# A minibinder against the UPF0751 protein DSY4013

The target is DSY4013, a UPF0751 protein from Desulfitobacterium hafniense. The site comprises an exposed β-strand, a neighbouring lysine-rich helix and the loops around them.

Target sequence: MRIAIVGGQNHNQETYGKLLGKTGRVEIHFYDGIPKKHNKRNLEKLIKDVDLVIVILGACSHASMWDTKKAAKKCHKEVLFSRGIGISSIVKQIAGKLAYTA

Starting minibinder, 85 residues: MIRVPRRYELVRVKGGARIFVYRDGDTYNAVAEDADGFRMILDANARSVREAAELALYLMSDEDGTVHDYELSDGRKDTYRIEKQ

Structure prediction before any mutation:
Amino acid sequence: MRIAIVGGQNHNQETYGKLLGKTGRVEIHFYDGIPKKHNKRNLEKLIKDVDLVIVILGACSHASMWDTKKAAKKCHKEVLFSRGIGISSIVKQIAGKLAYTA
Amino acid sequence: MIRVPRRYELVRVKGGARIFVYRDGDTYNAVAEDADGFRMILDANARSVREAAELALYLMSDEDGTVHDYELSDGRKDTYRIEKQ
Repeated sequence: MRIAIVGGQNHNQETYGKLLGKTGRVEIHFYDGIPKKHNKRNLEKLIKDVDLVIVILGACSHASMWDTKKAAKKCHKEVLFSRGIGISSIVKQIAGKLAYTA
Repeated sequence: MIRVPRRYELVRVKGGARIFVYRDGDTYNAVAEDADGFRMILDANARSVREAAELALYLMSDEDGTVHDYELSDGRKDTYRIEKQ
């Protein structure tokens, strides 16, 4: 399962891997939520290559959040918006998805 | 396919969108469904049904200043306006 985390910091990748355990079939890609670095076409290309998009609210501008939502809808990709503090809430949602697809 | 939990409170939005608010422990989360049937999962960590619903309305907006009219499951109606960032 390939996952894009928008608004997340890539230094958390080891922690996600540790918390998700040996199921090991998760590939996580981090993107910042800064609007000036994104255009709609580049976002679509990124989203087409993943199975799930996770947006961290508060770490994204309104524009980046809405552009991500629009791209996920256009590409028919599942999107989850998280207001949770810390990594554990996001890990719980990912683990739930893995259980459904296994 | 995003599934809606078995127990939820339905929030109806003018225009056809729906928000399925459910309790998860001490907080509320939601599934937001826009008028085209596209569903989004919202880990809202909200203190109330209204708070979860208004966050979902924010997610279903396209720009600042968008106005949503909605109705809670108990029939109360209200309006939510997206604030500028």

All structures and effects described here come from computed predictions, not measurements.

The binder's fourth strand pairs with the target backbone at Val79, Phe81 and Arg83, while its helix lies across target Leu57, Met65 and Trp66. Each step is compared with the parent sequence, the best design up to that point.

## The paired strand and adjoining helix

We begin with L42A/L59I. Binder Leu42 rests against target Phe81, and binder Leu59 touches target Leu57, Met65 and Phe81. Swapping in the pair is predicted to give a stronger binder, which becomes the parent sequence. Ala42 only grazes Phe81, while Ile59 keeps Leu57 and Phe81 but gives up Met65. The new side chains may seat more comfortably around the aromatic ring, though this step cannot divide the credit.

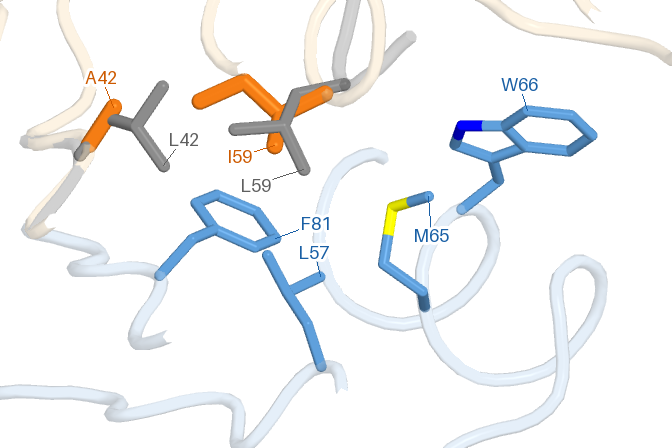
L42A/L59I near target Leu57, Met65, Trp66 and Phe81, with old side chains gray, new ones orange and target residues blue. Here and below, any dashes link polar atoms that lie close in one sampled model; the text goes by what most predictions agree on, which may be fewer bonds.

Next is F38W/D43N. Binder Phe38 lies against target Ala72, Lys73 and Val79, and binder Asp43 pairs with the target's Phe81 backbone and hydrogen-bonds to its Ser89. The calculations predict essentially unchanged binding, so the parent sequence stays. Trp38 trades Val79 for target His76 and Lys77, and Asn43 adds hydrogen bonds to target Ser82, Arg83 and Gln93. The effects could both be small, or could cancel.

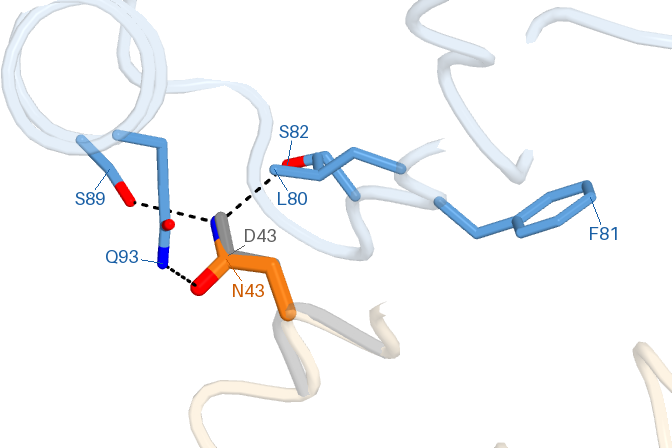
D43N beside target Phe81, Ser82, Ser89 and Gln93.

In R39K/I59L, the outgoing Arg39 has no lasting target contact, while Ile59 sits on target Leu57 and Phe81. For predicted binding, the pair is detrimental and is dropped. Lys39 just brushes target Val79, and Leu59 recovers target Met65, but binder Met40 loses Val79. Leucine may subtly alter how the adjacent strand sits, although either substitution could be responsible.

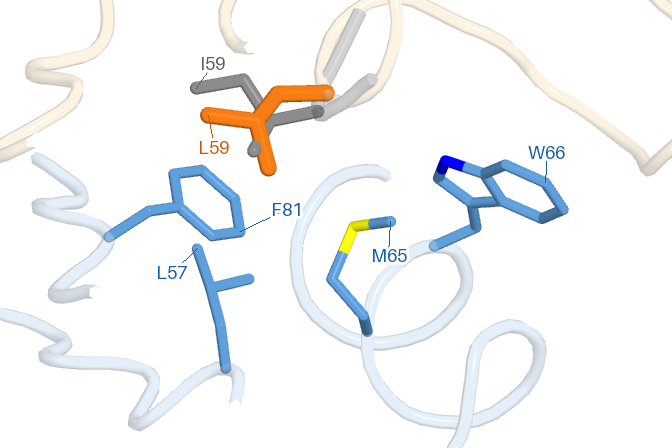
I59L among target Leu57, Met65, Trp66 and Phe81.

## Around the target's Leu57, Phe81 and Arg83

R3L/L55E replaces binder Arg3, which scarcely reaches target Tyr100, and binder Leu55, which covers target Leu57 and Arg83. These swaps are expected to leave a weaker binder and are not kept. Leu3 now rests on Tyr100, and Glu55 forms a salt bridge with Arg83, but binder Glu51 loses its own bridge to that arginine. One plausible reading is that the design pays to desolvate a carboxylate while merely exchanging one ion pair for another.

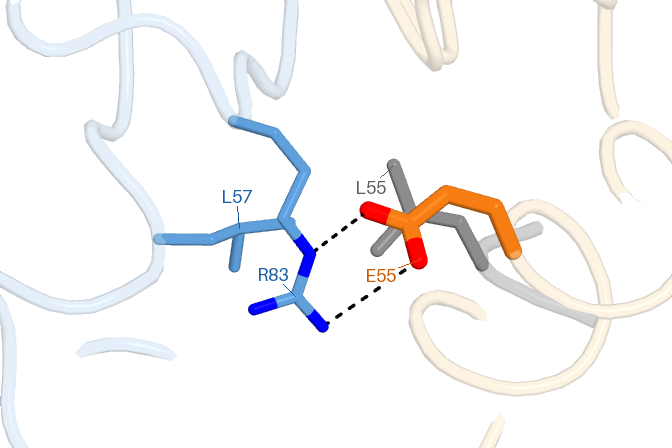
L55E next to target Leu57 and Arg83.

I59M alone replaces the binder isoleucine that touches target Leu57 and Phe81. In the models it weakens binding, so Ile59 stays. Methionine retains Phe81 but not Leu57, and binder Phe38 and Met40 both come away from target Val79. A longer, more flexible side chain seems to fit this space less well.

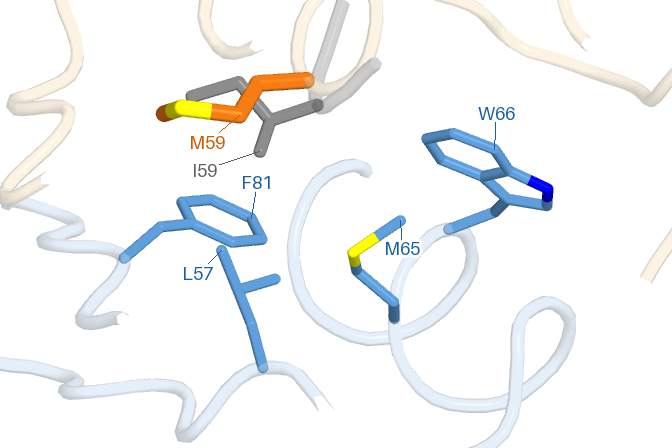
I59M with target Leu57, Met65, Trp66 and Phe81.

F38D/L55D changes the binder's Phe38, on target Ala72, Lys73 and Val79, and its Leu55, on target Leu57 and Arg83. For computed binding, this is severely detrimental, and the parent sequence stands. The binder shifts position, Asp38 finds no stable partner, and binder Asp34 loses its salt bridge to target Lys73. Asp55 keeps both neighbours and bridges to Arg83. Putting charge on largely nonpolar patches is the likely cost, though each substitution's share is unknown.

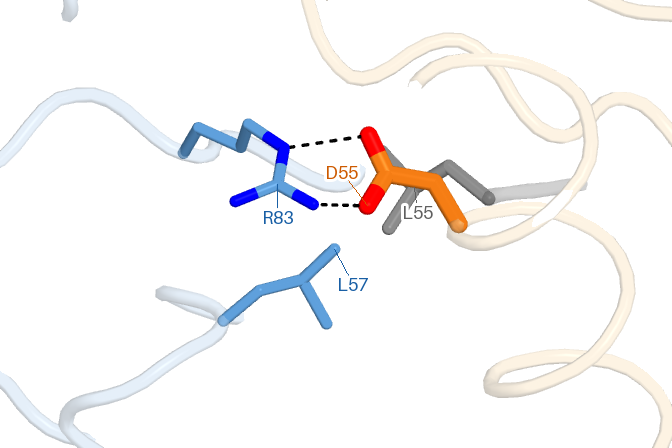
L55D beside target Leu57 and Arg83.

Y8E/I41V alters binder Tyr8, which makes no consistent target contact, and binder Ile41, which pairs with the target's Val79 and Phe81 backbone and leans on its Leu80. Swapping these in is predicted to leave a far weaker binder, so neither is retained. Val41 preserves those contacts and Glu8 stays off the target, so the local contacts do not explain the drop. Some packing is lost elsewhere, including binder Met40 against Val79, which suggests an indirect effect.

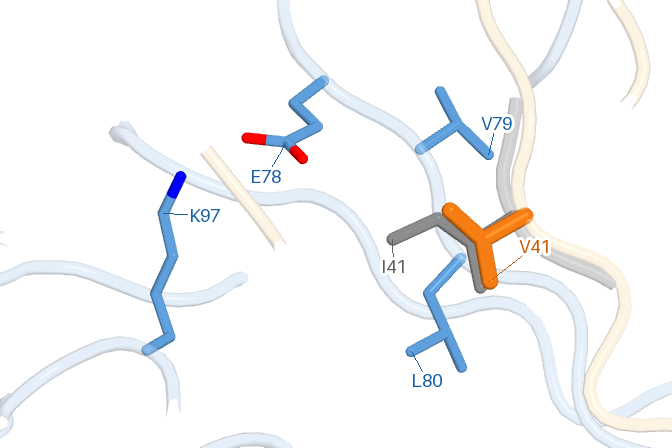
I41V alongside target Glu78, Val79, Leu80 and Lys97.

I59L now comes by itself, changing the residue that meets target Leu57 and Phe81. The calculations predict weaker binding, and isoleucine is kept. Leucine adds target Met65, yet binder Met40 again loses target Val79, as it does with methionine at position 59. This isolates a preference for isoleucine, perhaps because its compact, β-branched shape lets the neighbouring strand settle.

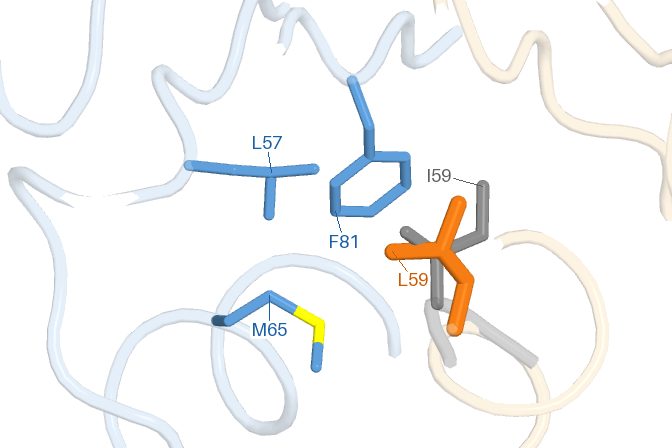
I59L against target Leu57, Met65 and Phe81.

## The polar rim

Q85D changes the binder's C-terminal glutamine, which touches and hydrogen-bonds to target His62. For predicted binding, the substitution is neutral, and it is not carried forward. Aspartate makes the same contacts, so either polar side chain apparently serves.

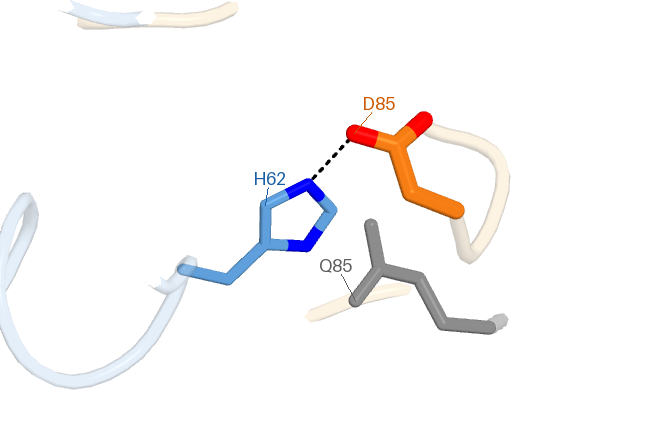
Q85D at target His62, with the old binder superimposed on the new pose.

D34Y replaces an aspartate on the binder's third strand that forms a salt bridge with target Lys73. Swapping in tyrosine is expected to give a weaker binder, so Asp34 remains. Tyr34 lies along Lys73 and hydrogen-bonds to target Lys69, while binder Asp36 loses its packing against Lys73. The new contacts probably do not repay the loss of a negative charge beside these lysines.

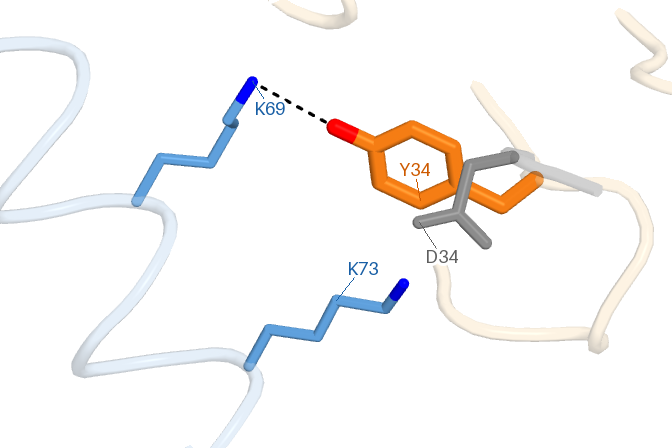
D34Y near target Lys69 and Lys73.

D62A removes a carboxylate in a binder loop that pairs with target Lys69. In the models, binding is about unchanged, and the parent sequence is retained. Ala62 rests against target Trp66, and binder Asp34 picks up a salt bridge to Lys69, which may compensate.

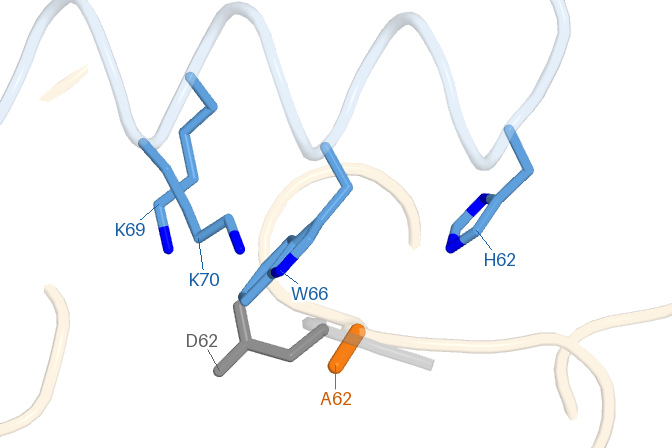
D62A among target His62, Trp66, Lys69 and Lys70.

## The helix face and the strand's end

L55V/Y58M changes two residues of the binder helix. Leu55 contacts target Leu57 and Arg83, while Tyr58 lies against target His62 and Met65 and hydrogen-bonds to the histidine. For modelled binding, the pair is beneficial, and it enters the parent sequence. Val55 touches only Arg83, while Met58 leaves His62, keeps Met65 and takes over Leu57. The two may be complementary, with the smaller valine making room for methionine, but neither is tested alone.

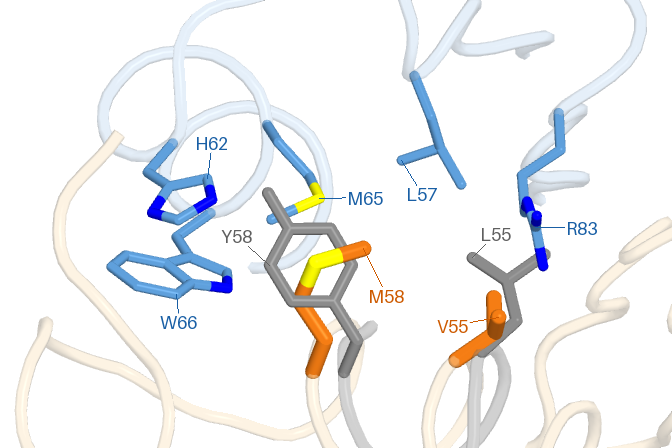
L55V/Y58M facing target Leu57, His62, Met65, Trp66 and Arg83.

M60W enlarges binder Met60, whose only target contact is a backbone hydrogen bond to Lys69. The swap is predicted to leave a weaker binder and is set aside. Trp60 keeps that bond without adding packing of its own, and binder Met40 and Ile41 lose their hold on target Val79. The bulky ring may disturb the strand pairing indirectly.

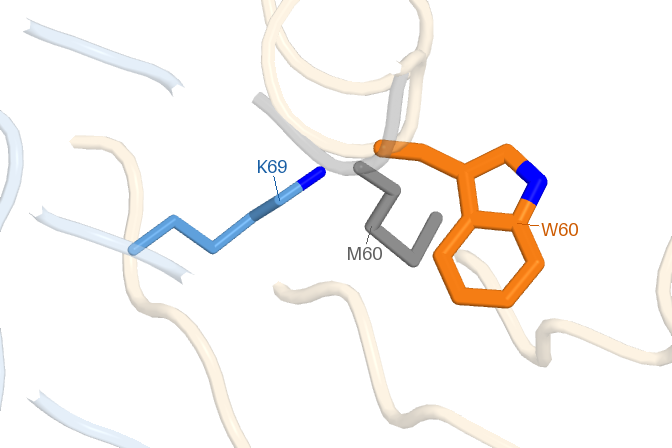
M60W beside target Lys69.

D43N is then made on its own. Here binder Asp43 pairs with the target backbone at Phe81 and Arg83, touches target Ser82 and hydrogen-bonds to target Gln93. The calculations predict slightly stronger binding, and the substitution is kept. Asn43 retains the hydrogen bonds and no longer rests on Ser82, so the contacts do not explain the small gain. A neutral amide may simply be cheaper to desolvate.

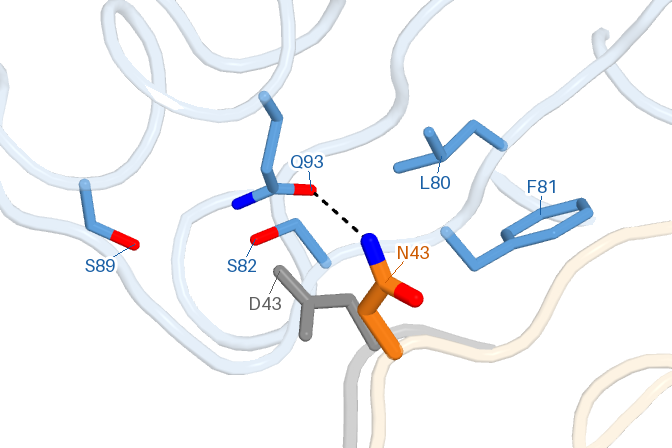
D43N with target Leu80, Phe81, Ser82, Ser89 and Gln93.

## The interface as a whole

The best design carries L42A/D43N/L55V/Y58M/L59I. Its interface is modelled with confidence, and it is predicted to bind far better than the start.

Final sequence: MIRVPRRYELVRVKGGARIFVYRDGDTYNAVAEDADGFRMIANANARSVREAAEVALMIMSDEDGTVHDYELSDGRKDTYRIEKQ

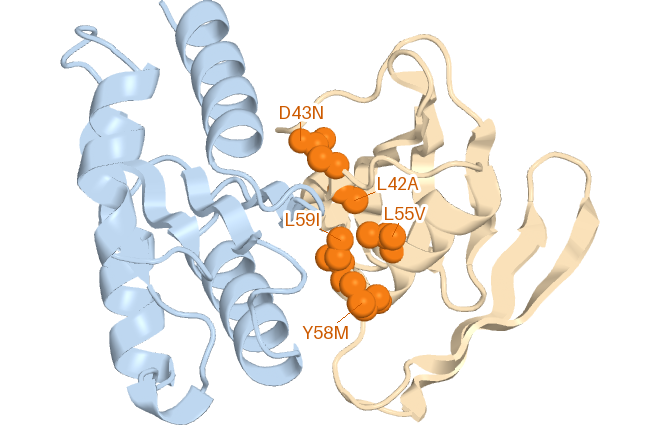
The final complex, with the target pale blue, the binder pale orange and the side chains that differ from the start as orange spheres.

The predictions favor a binder that extends the target's sheet, pairing the backbone of its residues 41 and 43 with target Val79, Phe81 and Arg83. Binder Phe38, Met40 and Ile41 supply nonpolar packing along this strand, alanine suffices at 42, and asparagine has a slight edge over aspartate at 43. On the binder helix, the models prefer isoleucine at 59 against target Phe81, with Val55 and Met58 together covering target Arg83, Leu57 and Met65. At the rim they favor aspartate at binder position 34, facing target Lys73, while binder positions 62 and 85 tolerate the changes tried.

The predictions argue against leucine or methionine at binder position 59, tryptophan at 60 and tyrosine at 34. They also disfavor Y8E/I41V and acidic residues at 38 and 55, although that evidence comes only from paired substitutions.